# Point mutations in a minibinder against a ParE-like toxin

The binder covers a surface of the target formed by the N-terminal residues, an exposed strand and two helices, where aromatic and aliphatic side chains lie among charged ones. The target is a ParE-like toxin domain-containing protein of a type II toxin-antitoxin system, from Nitrososphaerota incertae sedis; the sequence shown may be one domain of it.

Target sequence: MWDADFDNLFRRQYKRLDSQLQKRVDDAVAEIVGSEDPTKLGEQKRGHLKHFYAYDLGRQYRIIYNISYNTKTIIFSNVGSHKQVYGKD

Starting minibinder, 63 residues: SGPFGLSPRDARELQRLIRKVLKKYPGEGLTARQIARHIREEYHFPAKAAQVSYQQLKMSAAQ

Modelled complex:
Amino acid sequence: MWDADFDNLFRRQYKRLDSQLQKRVDDAVAEIVGSEDPTKLGEQKRGHLKHFYAYDLGRQYRIIYNISYNTKTIIFSNVGSHKQVYGKD
Amino acid sequence: SGPFGLSPRDARELQRLIRKVLKKYPGEGLTARQIARHIREEYHFPAKAAQVSYQQLKMSAAQ
Repeated sequence: MWDADFDNLFRRQYKRLDSQLQKRVDDAVAEIVGSEDPTKLGEQKRGHLKHFYAYDLGRQYRIIYNISYNTKTIIFSNVGSHKQVYGKD
Repeated sequence: SGPFGLSPRDARELQRLIRKVLKKYPGEGLTARQIARHIREEYHFPAKAAQVSYQQLKMSAAQ
């Protein structure tokens, strides 16, 4: 099982989600940290974000994470709608 | 069992112990790994860093 690190931005975005989305995030986090290969659970980002993965939560929401193999840690960076992840609104 | 192998009772106890560690070591910027170590050594609860991280997420969302 991987360790988990939640960035401050992720924590703030998580708090703003409704309870149904928070439950989906909880289940996704457990799936990601419990997986043998968490790169299979998300779509790899491109360009300067190529070390990040996006887990699809449905409802156009996603979790953005990367993987630290040196510390065996999943780093959860963002959660929100496509517009919230890439823009100010 | 629930996420990260904790019952609801053990999850509540872990949250209580996290608060005790943070109160005992205020302002030290402890990581989840360091908090888990304090909990294991000082309170003999078999805490893992991932369990601590997850419980801290839940605690902050409940505020």

All structures and binding changes described here are computational predictions rather than laboratory measurements.

Helix 3 of the binder supplies most of the starting interface. Its Ser53 hydrogen bonds to the backbone of target Ala4, Leu57 lies against a largely aromatic patch, Tyr54 and Lys58 meet target Asp26, and Ala61 rests on target Tyr14 and Lys15. Outside this helix, binder Phe4 covers a nonpolar patch, Arg33 pairs with target Asp3, Lys48 touches target Met1, and Gln63 reaches target Lys15.

Each step makes one mutation in the reference, the best design so far, which is initially the starting design.

## 1. Ser60 to Gln

Binder Ser60, in helix 3, only grazes target Arg11 and Lys15. With Gln in its place, predicted affinity is essentially unchanged, and the reference keeps Ser. The longer side chain lies against Arg11 and hydrogen bonds to it. An exposed neutral hydrogen bond may gain too little over water to pay for ordering a flexible side chain.

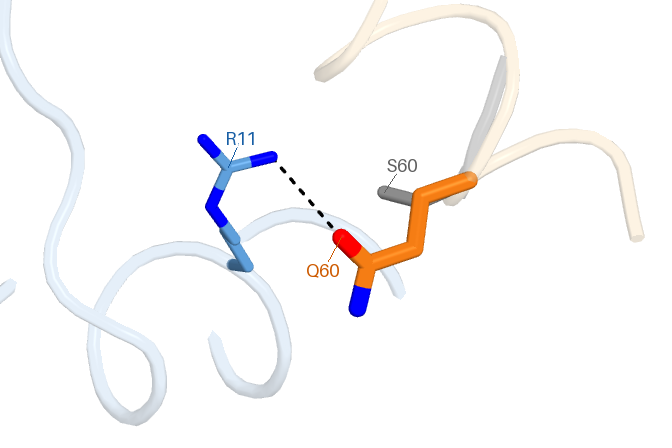
Ser60 to Gln beside target Arg11, with the old side chain in gray, the new one in orange and the target residue in blue. The close-ups each come from a single predicted structure, whose polar contacts are dashed; the text goes by what most predictions agree on, which may be fewer bonds.

## 2. Ala61 to Ile

Near the end of helix 3, binder Ala61 sets its methyl group against target Tyr14 and Lys15. The Ile variant underperforms the reference in silico by a wide margin and is dropped. It has no reliable bound pose from which to read contacts. The space probably suits a small residue, and β-branched Ile is also less favorable in a helix.

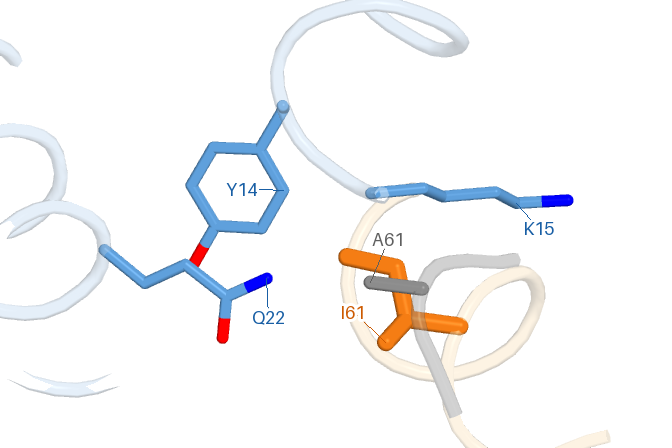
Ala61 to Ile, with target Tyr14, Lys15 and Gln22.

## 3. Gln56 to Leu

Binder Gln56, also in helix 3, makes marginal contact with target Arg11. Predicted affinity is lower with Leu, so Gln stays. The variant cannot be placed on the target with confidence, and the slight original contact does not explain the loss.

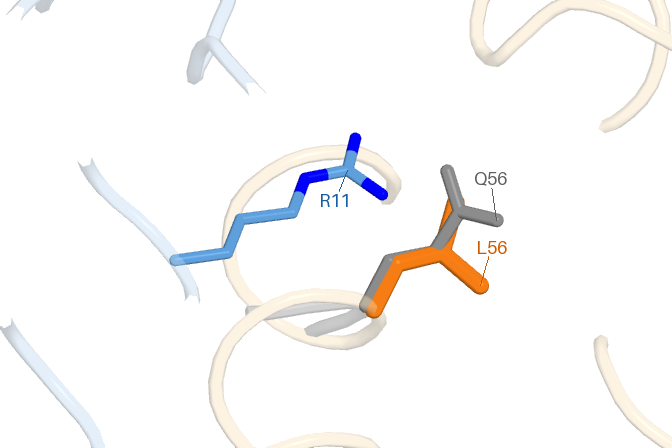
Gln56 to Leu, near target Arg11.

## 4. Leu57 to Trp

Binder Leu57 projects from helix 3 into the center of the site, touching target Phe6, Phe10, Arg11 and Tyr14. Trp gives a much lower predicted affinity and is not kept. No dependable pose emerges. Although aromatic neighbors can favor an indole, this one is probably too large for the space that Leu fills.

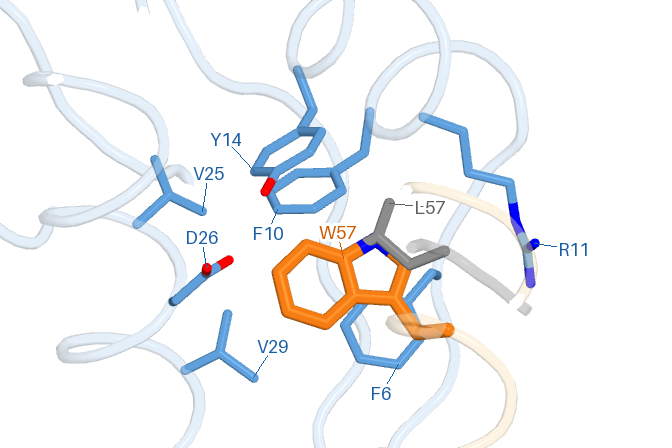
Leu57 to Trp among target Phe6, Phe10, Arg11, Tyr14, Val25, Asp26 and Val29.

## 5. Ser60 to Ala

This mutation removes the hydroxyl from binder Ser60, at the fringe of target Arg11 and Lys15. The variant underperforms in silico, leaving the reference unchanged. Ala60 retains only a faint contact with Lys15, and binder Ser53 no longer packs against target Ala4. That distant change suggests a small shift in how the helix sits.

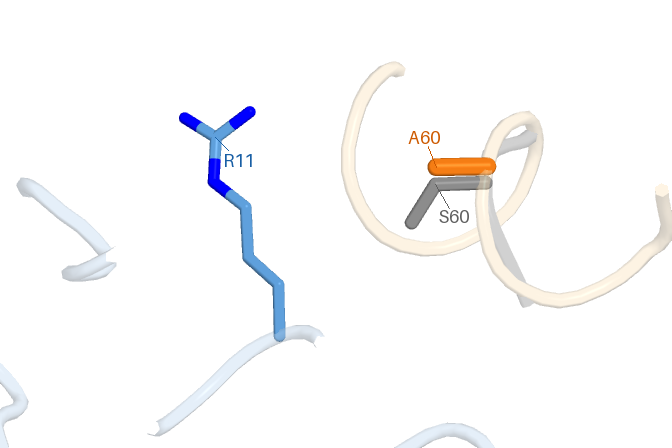
Ser60 to Ala, with target Arg11.

## 6. Ser60 to Lys

A long, positively charged side chain replaces binder Ser60, which just reaches target Arg11 and Lys15. Predicted affinity is lower, and the mutation is set aside. Lys60 makes only glancing contact with the same two residues. Both are positive as well, so repulsion is a likely cause.

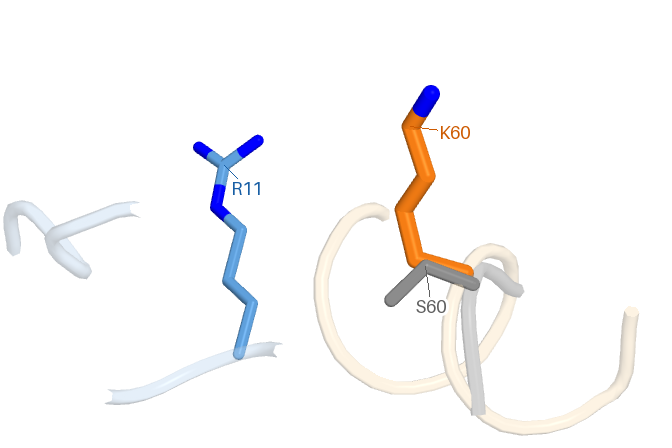
Ser60 to Lys, with target Arg11.

## 7. Lys58 to His

From helix 3, binder Lys58 forms a hydrogen bond with target Tyr14 and a salt bridge with target Asp26. In silico, the His variant greatly underperforms the reference, which retains Lys. Its placement on the target is uncertain. Being shorter and mostly uncharged, His probably cannot reproduce the two interactions.

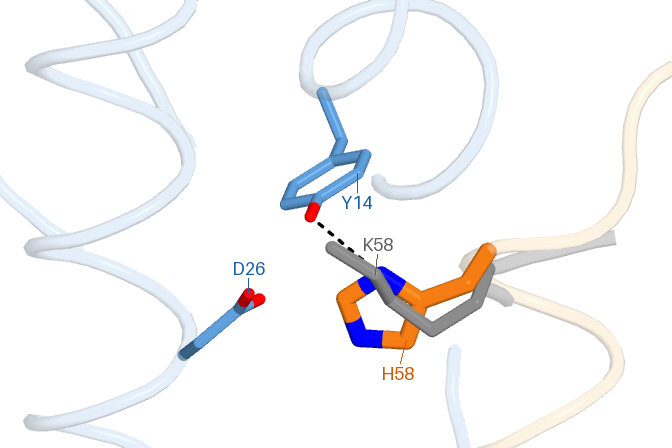
Lys58 to His, with target Tyr14 and Asp26.

## 8. Ala61 to Met

Flexible, unbranched Met replaces binder Ala61 against target Tyr14 and Lys15. Predicted affinity is far lower, and Ala remains. The modelled complex is too uncertain to interpret in detail. Since Met is well suited to helices, size is a more plausible shared problem for Met and Ile than branching.

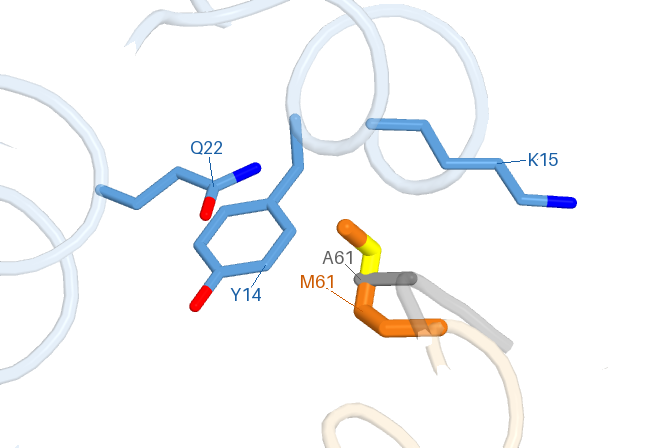
Ala61 to Met, with target Tyr14, Lys15 and Gln22.

## 9. Ala61 to Leu

Here Leu takes the place of the binder methyl group that meets target Tyr14 and Lys15. This variant also underperforms heavily in silico and is discarded. Again no trustworthy pose is found. Added nonpolar surface seems to be of no use if it holds the helix away from the target.

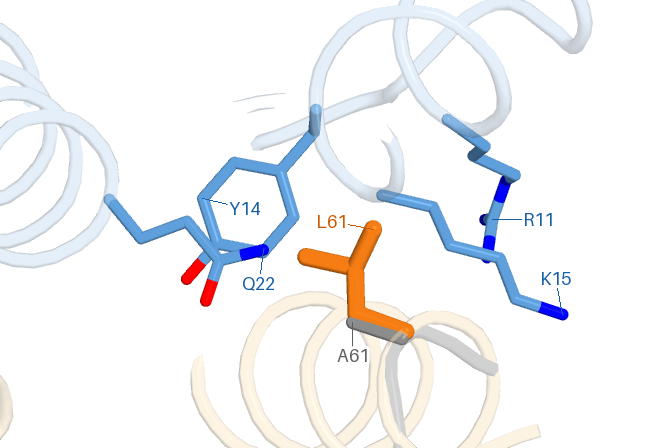
Ala61 to Leu, laid onto the reference pose, with target Arg11, Tyr14, Lys15 and Gln22.

## 10. Lys58 to Leu

This mutation removes the amine with which binder Lys58 engages target Tyr14 and Asp26. The result is a lower predicted affinity, and the reference stands. Leu58 rests against Tyr14 but forms neither the hydrogen bond nor the salt bridge. Nonpolar contact with the ring apparently compensates only in part.

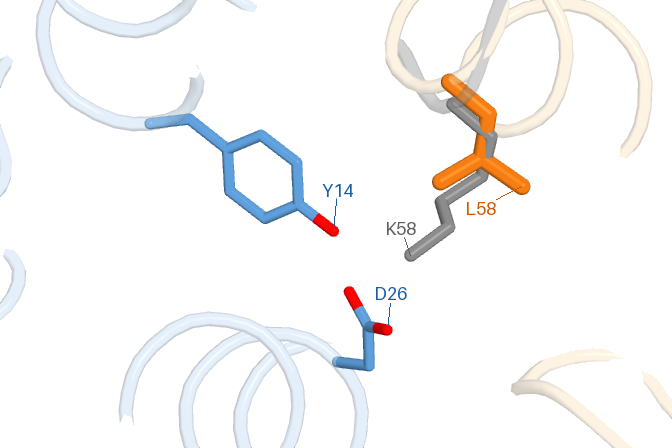
Lys58 to Leu, with target Tyr14 and Asp26.

## 11. Tyr54 to Lys

Binder Tyr54, in helix 3, lies against target Asp26 and hydrogen bonds to it. With Lys, predicted affinity is much lower, so the mutation is not adopted. The bound arrangement is poorly defined. Lys could in principle pair with Asp26, but the ring's packing may matter more, and a second positive charge one turn from binder Lys58 may be unfavorable.

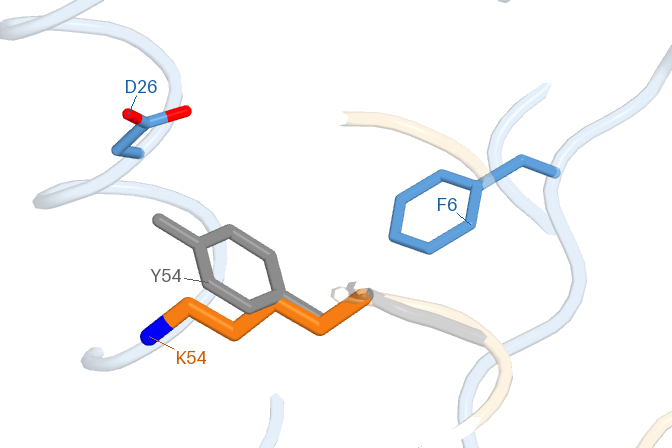
Tyr54 to Lys, laid onto the reference pose, with target Phe6 and Asp26.

## 12. Lys58 to Met

Met approximates the shape of binder Lys58 without the charged tip that bonds to target Tyr14 and Asp26. The variant underperforms severely in silico and is not carried forward. It yields no convincing pose. Together with His and Leu, this points to a need for the amine, although the contacts do not explain why Met fares worse than Leu.

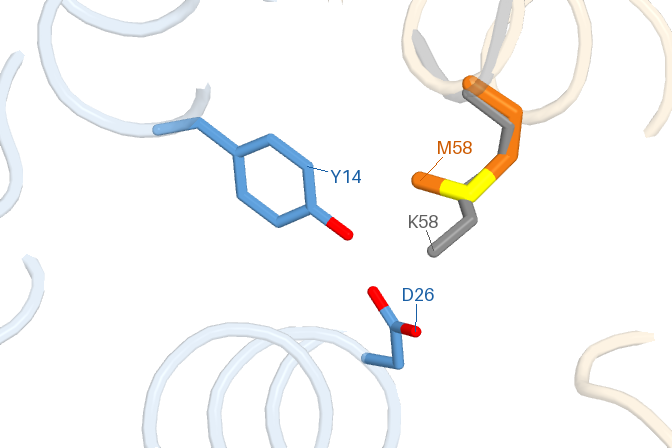
Lys58 to Met, with target Tyr14 and Asp26.

## 13. Ala61 to Glu

An acidic side chain replaces binder Ala61, next to target Tyr14 and Lys15. Predicted affinity is far lower than for the reference, which is retained. No reliable pose supports a salt bridge with Lys15. Charged and nonpolar replacements now give the same result, consistent with a lack of room.

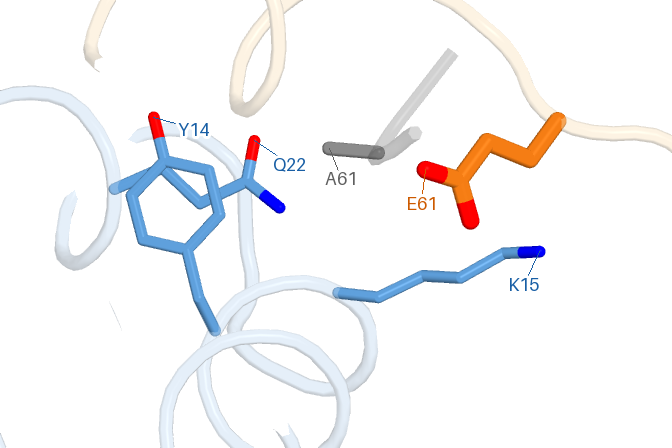
Ala61 to Glu, laid onto the reference pose, with target Tyr14, Lys15 and Gln22.

## 14. Gln63 to Ile

Gln63, the binder's last residue, lies beyond helix 3 and hydrogen bonds through its backbone to target Lys15. The Ile variant underperforms in silico, so Gln is kept. The backbone bond persists, and the contacts therefore leave the loss unexplained. A polar side chain may simply suit the chain end better.

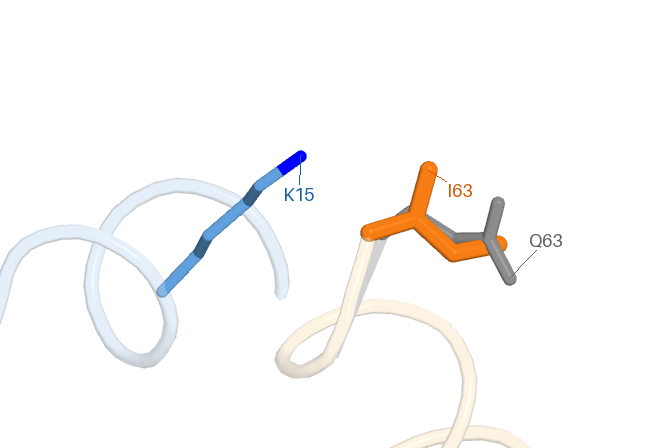
Gln63 to Ile, with target Lys15.

## 15. Ser60 to Glu

This mutation puts a carboxylate where binder Ser60 skims target Arg11 and Lys15. Predicted affinity is much higher, and the variant becomes the reference. Glu60 lies along Arg11 and forms a salt bridge with it, while binder Arg33, in helix 2, gains a hydrogen bond to target Thr73. Charge complementarity is the likely main reason: similarly sized but neutral Gln makes no clear difference, Ala offers Arg11 no partner, and positive Lys is unfavorable.

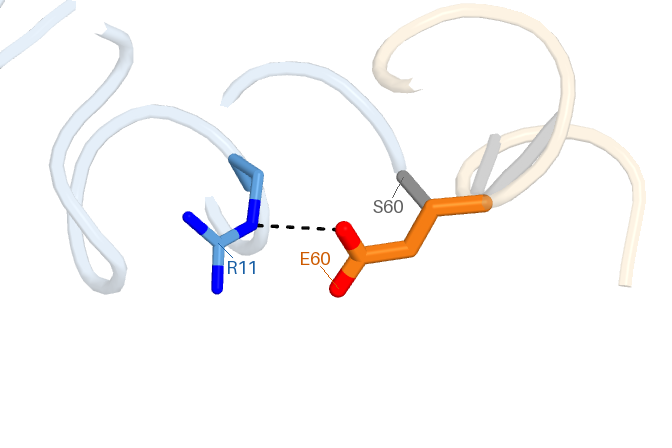
Ser60 to Glu, with target Arg11.

## 16. Phe4 to Met

In the reference carrying Glu60, Phe4 of the binder's N-terminal loop touches target Val29, Ala30 and Val33. The Met variant outperforms it in silico and takes its place. Met4 contacts Ala30 and Val33 but not Val29, and binder Lys58 gains packing against target Asp26. A slimmer, flexible side chain may let helix 3 settle more closely, though the local contacts alone do not account for the gain.

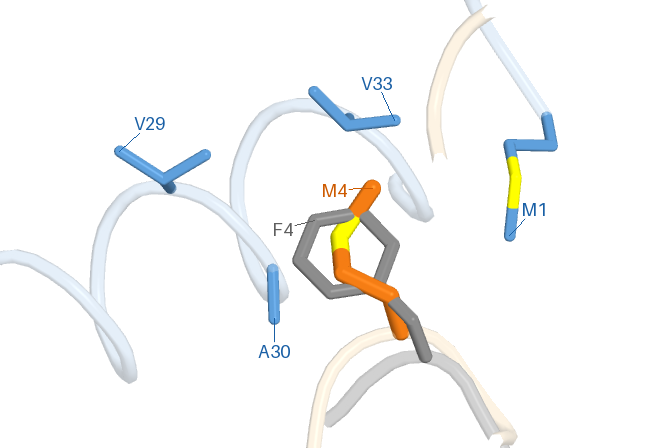
Phe4 to Met, with target Met1, Val29, Ala30 and Val33.

## 17. Tyr54 to Phe

With Met4 and Glu60 in place, this mutation removes the hydroxyl of binder Tyr54, a residue that both touches and hydrogen bonds to target Asp26. Predicted affinity is higher, and Phe is carried forward. The ring stays against Asp26 without the hydrogen bond. That bond may not repay the cost of taking the hydroxyl out of water, particularly as Asp26 already pairs with binder Lys58. Read alongside the Lys variant, the result suggests that the ring is the useful part.

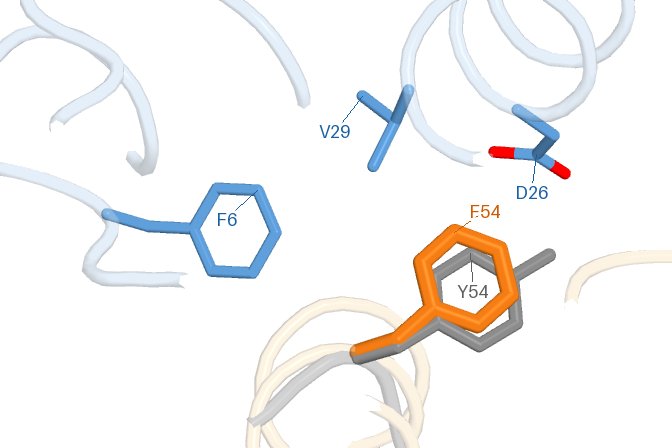
Tyr54 to Phe, with target Phe6, Asp26 and Val29.

## Final design

The best design combines Ser60 to Glu, Phe4 to Met and Tyr54 to Phe.

Final sequence: SGPMGLSPRDARELQRLIRKVLKKYPGEGLTARQIARHIREEYHFPAKAAQVSFQQLKMEAAQ

It far outperforms the starting design in silico, and its interface is predicted with confidence. In this model, binder Ala50 also touches target Met1 and Asp3, and binder Arg33 hydrogen bonds to the backbone of target Thr71 rather than to Thr73.

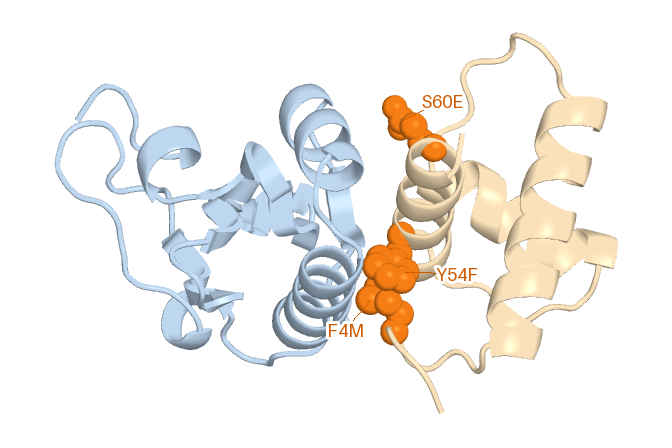
The whole final complex, with the target in pale blue, the binder in pale orange and the side chains that differ from the start as orange spheres.

## What this target wants from a binder

The predictions favor a closely seated helix. At its center, a medium-sized aliphatic residue, binder Leu57, meets target Phe6, Phe10, Arg11 and Tyr14. One turn on, a very small residue, binder Ala61, fits against target Tyr14 and Lys15.

Matched charges flank this core: an acid at binder position 60 for target Arg11, which gives the largest predicted gain, and Lys at binder position 58 for target Asp26 and Tyr14. Binder position 54 favors an aromatic ring, with Phe ahead of Tyr. At binder position 4, flexible nonpolar Met is preferred to Phe against target Ala30 and Val33. Binder Ser53 and Arg33 keep their polar contacts with the target's Ala4 backbone and Asp3, respectively, but neither is tested by mutation.

The predictions argue against enlarging binder residues 57 or 61, removing the charge at 58, placing Lys at 54 or 60, and putting nonpolar residues at the peripheral positions 56, 60 and 63. In these models, fit and complementary charge are better guides than the presence of one more hydrogen bond.